# Fitting an antibody Fv to a charged loop surface of O27280

A protein surface that mixes charged and nonpolar side chains poses an awkward problem for an antibody. Covering a charge costs it some of its water, so the binder must offer polar partners while also fitting the nonpolar groups nearby. The site considered here, on the protein with UniProt accession O27280, is of this kind, with arginines, carboxylates and hydrophobic residues interspersed along loops beside a helix. All structures and binding effects described below are predicted by computation, and none is an experimental observation.

Target sequence: MDSMNVPEVLEIKRIVEESESVKTFIFSWDFRREVRPGQFVMVWDFRDEKPMSVSLIDPVRSEIGISIRRVGEFTDRVHGLSEGDLLGIRGPYGRGFELMGRDILLVGGGIGMAPLAALADEATARGMRVDALVAARTADELLFLDRLEAAGVNISTCTDDGSCGFKGFAHERLLTLEENHDMAAVCGPEPMMFQVMRILDERDVPAQLSLERYMKCAVGICGQCCLDDTGFRVCAEGPVFWSQELSRVREFGRYRRDPAGRRVPW

Starting Fv: VH: QVQLQQSGPGLVKPSQTLSLTCAISGDSVSSDSAAWNWIRQSPSRGLEWLGRTYYTSKWYNDYAVSVKSRITINPDTSKNQFSLQLNSVTPEDTAVYYCAREYPGDYYGMDVWGQGTLVTVSS VL: QSVLTQPPSASGTPGQRVTISCSGSSSNIGSYYVYWYQQLPGTAPKLLIYGNNWRPSGVPDRFSGSKSGTSASLAITGLQAEDEADYYCQSYDSSLSGYVFGGGTKLTVL

Residues are numbered sequentially along each chain, without an antibody numbering scheme. In the starting model, light-chain tyrosines gather around target Arg32, CDR-L2 reaches the helical target residues Ala125 and Arg126, and CDR-H3 covers target Pro59 and Val60. Each variant is compared with its parent, the best design up to that point.

## Light-chain Tyr35Phe and Asn53Asp

Light-chain Tyr35, in CDR-L1, grazes target Phe31, while light-chain Asn53, in CDR-L2, hydrogen-bonds to target Arg126. With Tyr35Phe and Asn53Asp, the modelled interaction gets weaker, and the starting design remains the parent.

Asp53 forms a salt bridge with target Arg126, but Phe35 has no stable contact. The pose shifts, and heavy-chain Tyr107 leaves target Phe31 and Pro59. This rearrangement may outweigh the new charge pair.

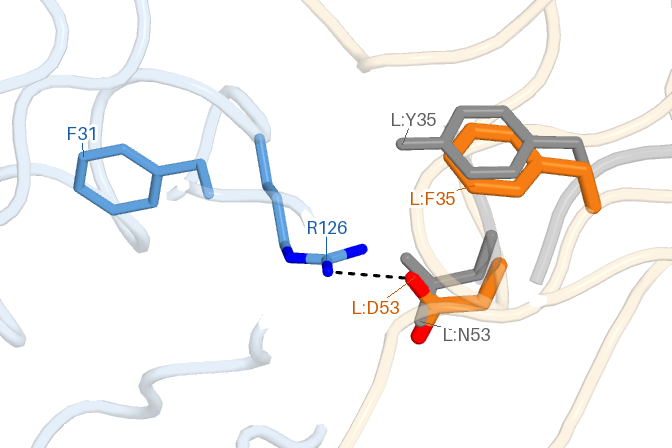
Light-chain Asn53Asp and Tyr35Phe with target Phe31 and Arg126; old side chains are gray, new ones orange and target residues blue. These views use one predicted model apiece and draw its polar contacts as dashes; some don't hold up in repeat predictions, and the text doesn't count them.

## Heavy-chain Gly105Arg and light-chain Trp54Gln

Heavy-chain Gly105, in CDR-H3, brushes target Ser62, and light-chain Trp54 lies against target Ala125 and Arg126. Combining Gly105Arg with Trp54Gln gives a probable predicted loss, and neither is kept.

Arg105 only just reaches target Pro59, as Gln54 does target Arg126. Heavy-chain Tyr108 also loses its packing against target Pro59 and Val60, so poorer coverage of both patches is a plausible cause.

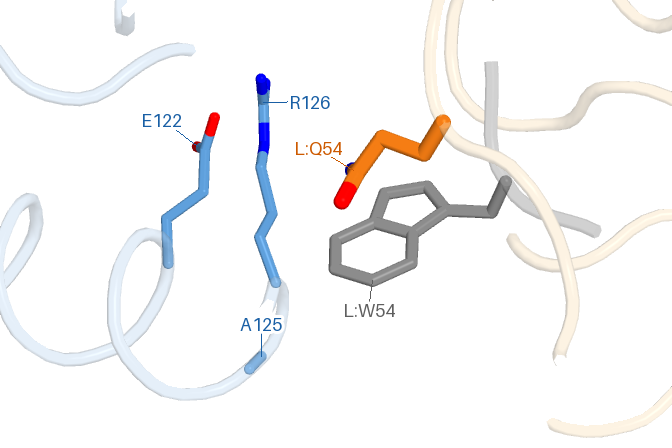
Light-chain Trp54Gln with target Glu122, Ala125 and Arg126.

## Light-chain Asn53Asp and Ser94Asn

Light-chain Asn53Asp again replaces the hydrogen-bond partner of target Arg126, now alongside Ser94Asn at a CDR-L3 position with no stable contact. The pair is predicted to be beneficial, and this variant becomes the parent.

Asp53 makes a salt bridge to target Arg126, and the longer Asn94 hydrogen-bonds to target Ser3. A carboxylate complements arginine in charge as well as hydrogen bonding, although the contributions of the two mutations cannot be separated.

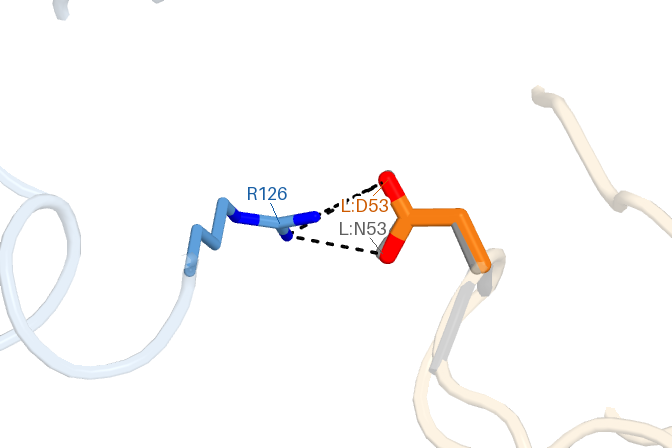
Light-chain Asn53Asp with target Arg126.

## Light-chain Tyr33Arg and Trp54Ser

Light-chain Tyr33, in CDR-L1, lies along target Phe31 through Glu34 and hydrogen-bonds to the backbone of target Arg32 and Val35. Tyr33Arg replaces it, while Trp54Ser removes the light-chain ring covering target Ala125 and Arg126. The result is a large predicted loss, and the parent stands.

The Fv can no longer be placed reliably on the target, so new contacts cannot be interpreted. Removing both aromatic surfaces probably takes away much of the fit.

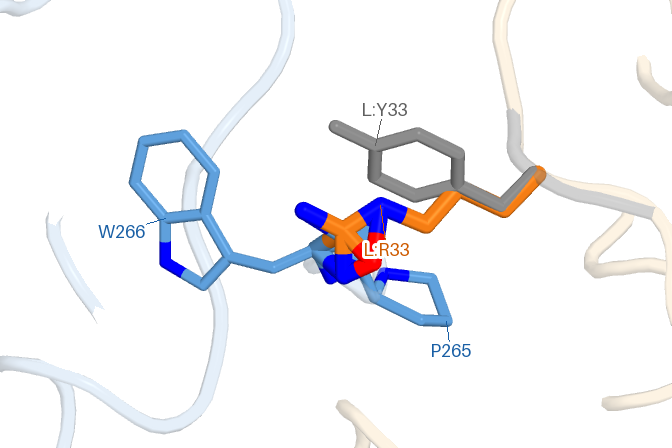
Light-chain Tyr33Arg, with the parent superimposed on the variant's pose and target Pro265 and Trp266 drawn.

## Light-chain Asp53Glu, Trp54Arg and Asn94Ser

Light-chain Asp53Glu lengthens the partner of target Arg126, Trp54Arg replaces the ring on the target helix, and Asn94Ser removes the amide bonded to target Ser3. The modelled interaction gets much weaker, and the variant is discarded.

In a shifted pose, Glu53 keeps the salt bridge but approaches target Glu122. Arg54 merely brushes target Ala125, and Ser94 grazes target Met1 and Asp2. Repulsion between the carboxylates may compound the lost contacts.

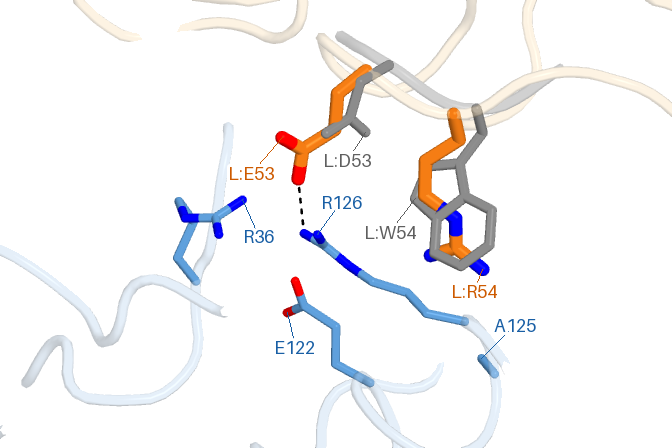
Light-chain Trp54Arg and Asp53Glu with target Arg36, Glu122, Ala125 and Arg126.

## Heavy-chain Arg52His, Asp62Glu and Gly105Arg with light-chain Trp54Arg

Heavy-chain Arg52, in CDR-H2, holds a positive charge near target Arg32, which heavy-chain framework residue Asp62 scarcely reaches. They become histidine and glutamate. Arginines replace heavy-chain Gly105, now without stable contact, and light-chain Trp54 on the target helix. A slight predicted gain follows, and all four mutations are carried forward.

Glu62 forms a salt bridge with target Arg32, His52 grazes that residue, and heavy-chain Asp106 adds packing against target Phe31. Arg105 finds no lasting partner. Light-chain Arg54 rests against target Arg126 despite their like charges, a possible cost that better charge pairing around target Arg32 may offset.

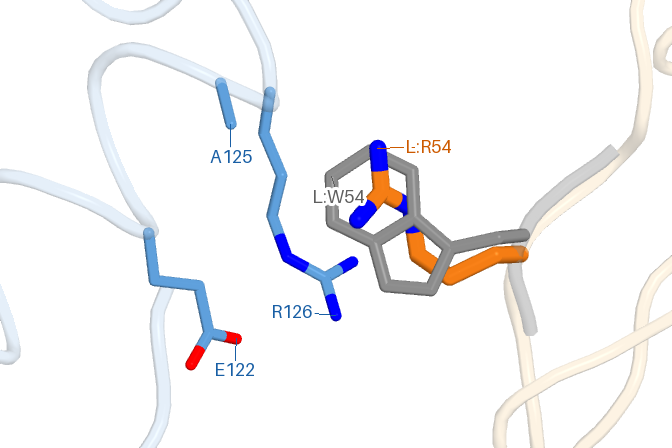
Light-chain Trp54Arg with target Glu122, Ala125 and Arg126.

## Heavy-chain His52Arg and Tyr108Leu

Heavy-chain His52Arg replaces the histidine brushing target Arg32, and Tyr108Leu changes the CDR-H3 ring covering target Pro59 and Val60. The combination is predicted to be slightly deleterious and is dropped.

Arg52 restores the like-charge approach, and Leu108 makes no stable contact, although heavy-chain Asp106 gains a backbone hydrogen bond to target Arg32. Leucine is hydrophobic but may lack the reach and flat face that suit this patch.

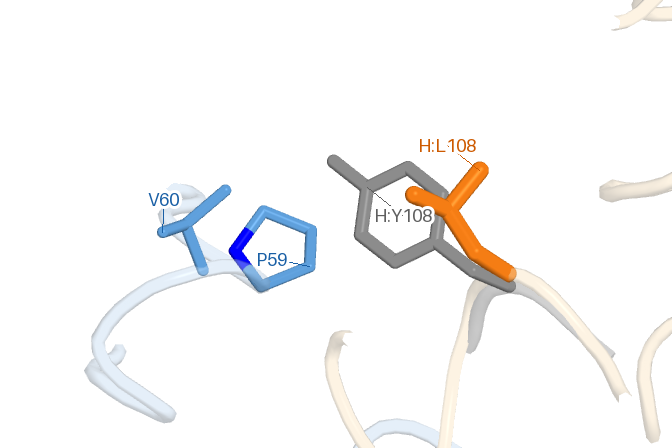
Heavy-chain Tyr108Leu with target Pro59 and Val60.

## Light-chain Tyr35Trp

Light-chain Tyr35 has no persistent target contact in this parent. Enlarging it through Tyr35Trp is predicted to be neutral, so the parent is unchanged.

Both Trp35 and light-chain Tyr33 now pack against target Arg32. Aromatic faces generally suit arginine, but here the added contact brings no clear predicted benefit.

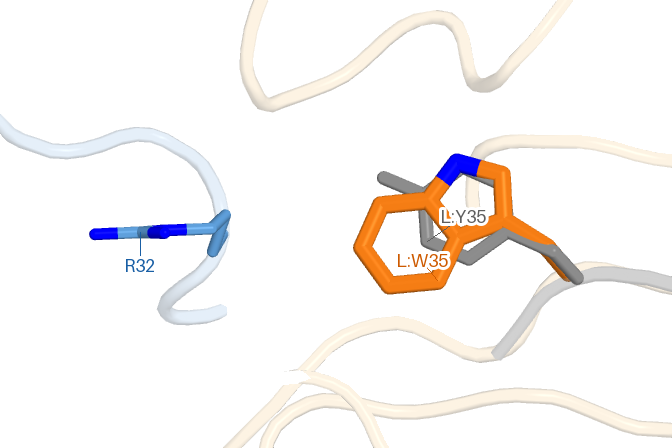
Light-chain Tyr35Trp with target Arg32.

## Light-chain Asn94Thr

Light-chain Asn94Thr shortens the side chain that hydrogen-bonds to target Ser3. The modelled interaction stays about the same, and asparagine is retained.

Thr94 only brushes target Arg33, to which light-chain Tyr32 gains a hydrogen bond. Heavy-chain Asp106 loses its packing with target Phe31 and its salt bridge to target Arg32. These changes may balance, and the bond to target Ser3 appears dispensable.

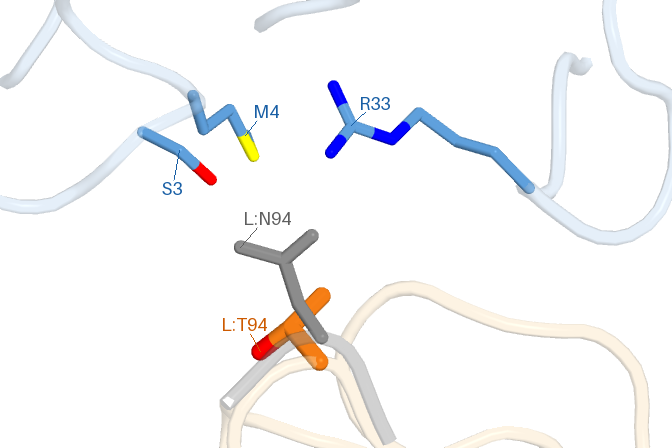
Light-chain Asn94Thr with target Ser3, Met4 and Arg33.

## Heavy-chain Ala35Tyr and His52Arg

Heavy-chain Ala35Tyr enlarges a CDR-H1 residue with no stable target contact, while His52Arg changes the residue grazing target Arg32. The predicted loss is large, and neither mutation is adopted.

Tyr35 does not engage the target, Arg52 again sits near target Arg32, and heavy-chain Asp106 loses its packing against target Phe31 and Arg32. New contacts with target Val60 and Asp2 do not compensate. The bulky tyrosine may act indirectly by displacing CDR-H3.

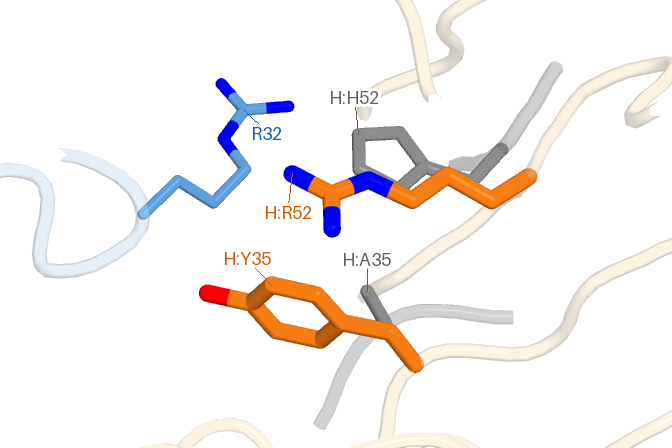
Heavy-chain His52Arg and Ala35Tyr with target Arg32.

## Heavy-chain Ser33Thr and His52Arg with light-chain Tyr35Trp

Heavy-chain Ser33Thr, in CDR-H1, and light-chain Tyr35Trp alter residues without stable contacts, while heavy-chain His52Arg replaces the histidine beside target Arg32. The modelled interaction gets stronger, making this variant the parent.

Thr33 lightly touches target Val60, and light-chain Trp35 and Tyr33 pack against target Arg32, with the like charge of heavy-chain Arg52 nearby. Since Tyr35Trp alone is predicted to be neutral, the gain seems to need one or both heavy-chain mutations, for reasons the contacts leave unclear.

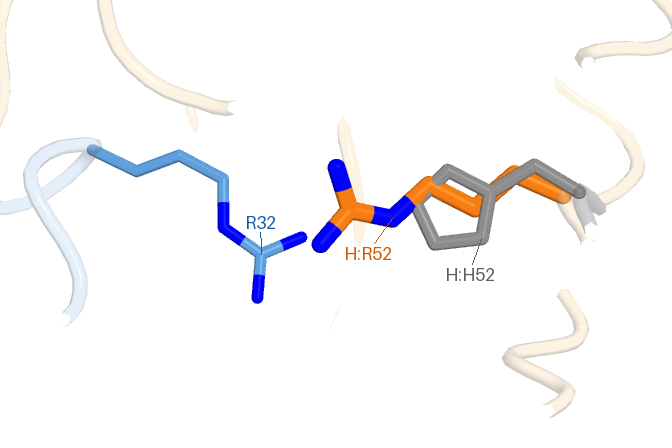
Heavy-chain His52Arg with target Arg32.

## Heavy-chain Thr33Ser and Pro104Lys with light-chain Trp35Tyr

Heavy-chain Thr33Ser and light-chain Trp35Tyr revert the residues touching target Val60 and Arg32, respectively. Heavy-chain Pro104Lys changes a CDR-H3 residue with no stable contact. Together they are predicted to be strongly deleterious, and the parent is kept.

Neither reverted residue holds its contact, Lys104 grazes target Pro59, and heavy-chain Asp106 no longer packs against target Phe31 and Arg32. Proline restricts the backbone, so its removal may disturb the loop that presents Asp106.

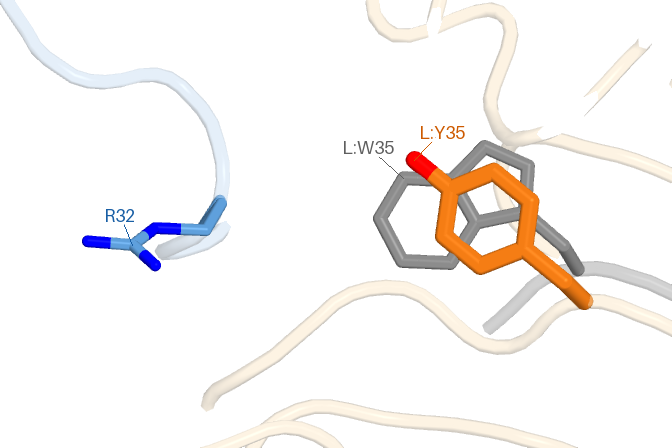
Light-chain Trp35Tyr with target Arg32.

## Heavy-chain Thr33Ser with light-chain Trp35Tyr and Gly51Ser

The same two reversions, beside target Val60 and Arg32, accompany light-chain Gly51Ser at a CDR-L2 position lacking stable contact. This gives a predicted loss and is not carried forward.

None of the new residues engages the target. Heavy-chain Tyr108 leaves target Pro59 and Val60, and light-chain Tyr33 loses its packing with target Arg32. Reduced packing is a likely cause, but the share due to Ser51 is unknown.

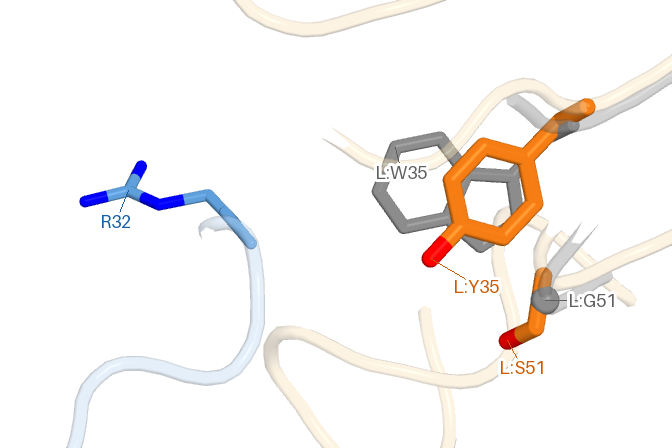
Light-chain Trp35Tyr and Gly51Ser with target Arg32.

## Heavy-chain Thr33Ser with light-chain Gly30Lys and Trp35Tyr

Here the reversions near target Val60 and Arg32 join light-chain Gly30Lys, at a CDR-L1 position with no lasting target partner. The predicted effect is neutral, and the parent remains.

Both reverted residues lose their contacts, while Lys30 just reaches target Glu34. A weak attraction between these opposite charges might offset any cost of the reversions.

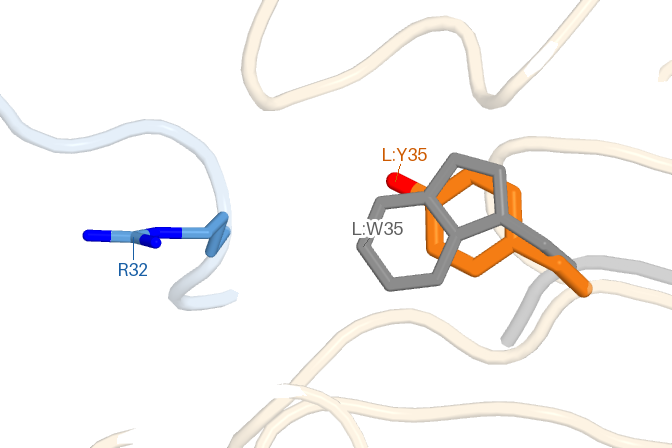
Light-chain Trp35Tyr beside target Arg32.

## Heavy-chain Thr33Ser with light-chain Trp35Tyr and Gln90Leu

Light-chain Gln90Leu changes a CDR-L3 residue without stable target contact, again alongside the reversions near target Val60 and Arg32. The modelled interaction gets weaker, and the variant is set aside.

Heavy-chain Ser33 still brushes target Val60, but light-chain Leu90 and Tyr35 find no partner. Heavy-chain Tyr108 loses target Pro59 and light-chain Ser31 loses target Met4, although heavy-chain Asp106 gains a backbone hydrogen bond to target Arg32. Replacing the polar glutamine may alter how the loops are supported.

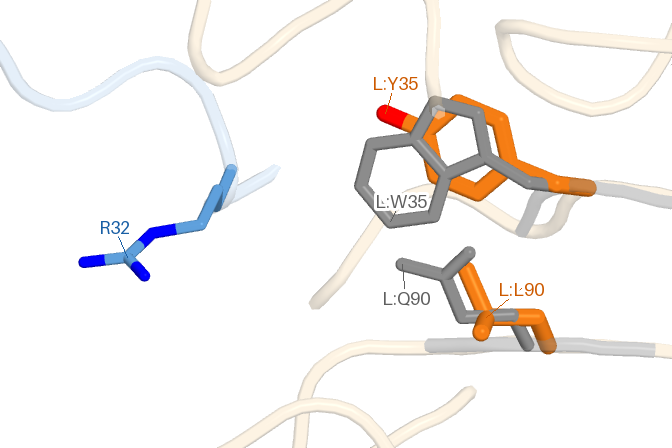
Light-chain Trp35Tyr and Gln90Leu with target Arg32.

## The resulting Fv and the preferences of the site

The best design overall carries heavy-chain Ser33Thr, Asp62Glu and Gly105Arg with light-chain Tyr35Trp, Asn53Asp, Trp54Arg and Ser94Asn. It shows a large predicted gain over the start, and its interface is modelled with confidence.

Final Fv: VH: QVQLQQSGPGLVKPSQTLSLTCAISGDSVSSDTAAWNWIRQSPSRGLEWLGRTYYTSKWYNEYAVSVKSRITINPDTSKNQFSLQLNSVTPEDTAVYYCAREYPRDYYGMDVWGQGTLVTVSS VL: QSVLTQPPSASGTPGQRVTISCSGSSSNIGSYYVWWYQQLPGTAPKLLIYGNDRRPSGVPDRFSGSKSGTSASLAITGLQAEDEADYYCQSYDNSLSGYVFGGGTKLTVL

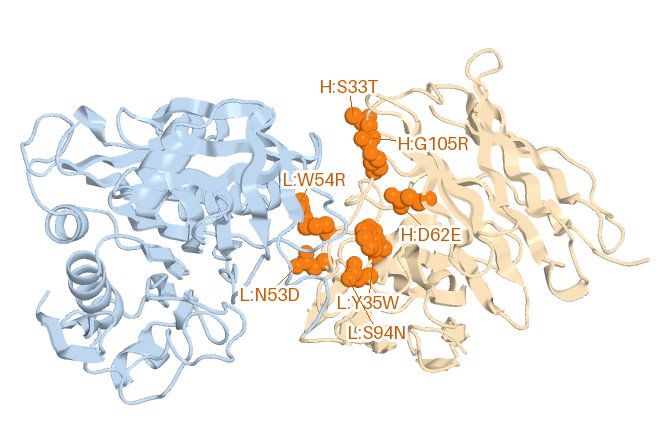
The whole final complex, with the target pale blue, the Fv pale orange and side chains that differ from the start as orange spheres.

The predictions favor surrounding target Arg32 with aromatic and acidic side chains. Light-chain Tyr32, Tyr33, Trp35, Tyr92 and Tyr99 supply the rings, and heavy-chain Glu62 and Asp106 the salt bridges, a setting that tolerates heavy-chain Arg52. Light-chain Tyr33 also bonds to the target backbone, while light-chain Asn52 and Lys67 give target Glu34 polar partners.

On the flanks, the models favor a short carboxylate at light-chain position 53 for target Arg126, and an aromatic ring at heavy-chain position 108 for target Pro59 and Val60. Light-chain position 54 appears to need a side chain large enough to lie against the helix, either tryptophan or arginine, which in the final model also bonds to the backbone of target Ala125. Light-chain position 94 accepts asparagine or threonine.

The predictions disfavor stripping the rings from light-chain positions 33 and 54 together, extending light-chain Asp53 toward target Glu122, and changes such as heavy-chain Ala35Tyr or Pro104Lys that may unsettle CDR-H3. Because these cautions come from combined mutations, they apply most securely to the combinations modelled.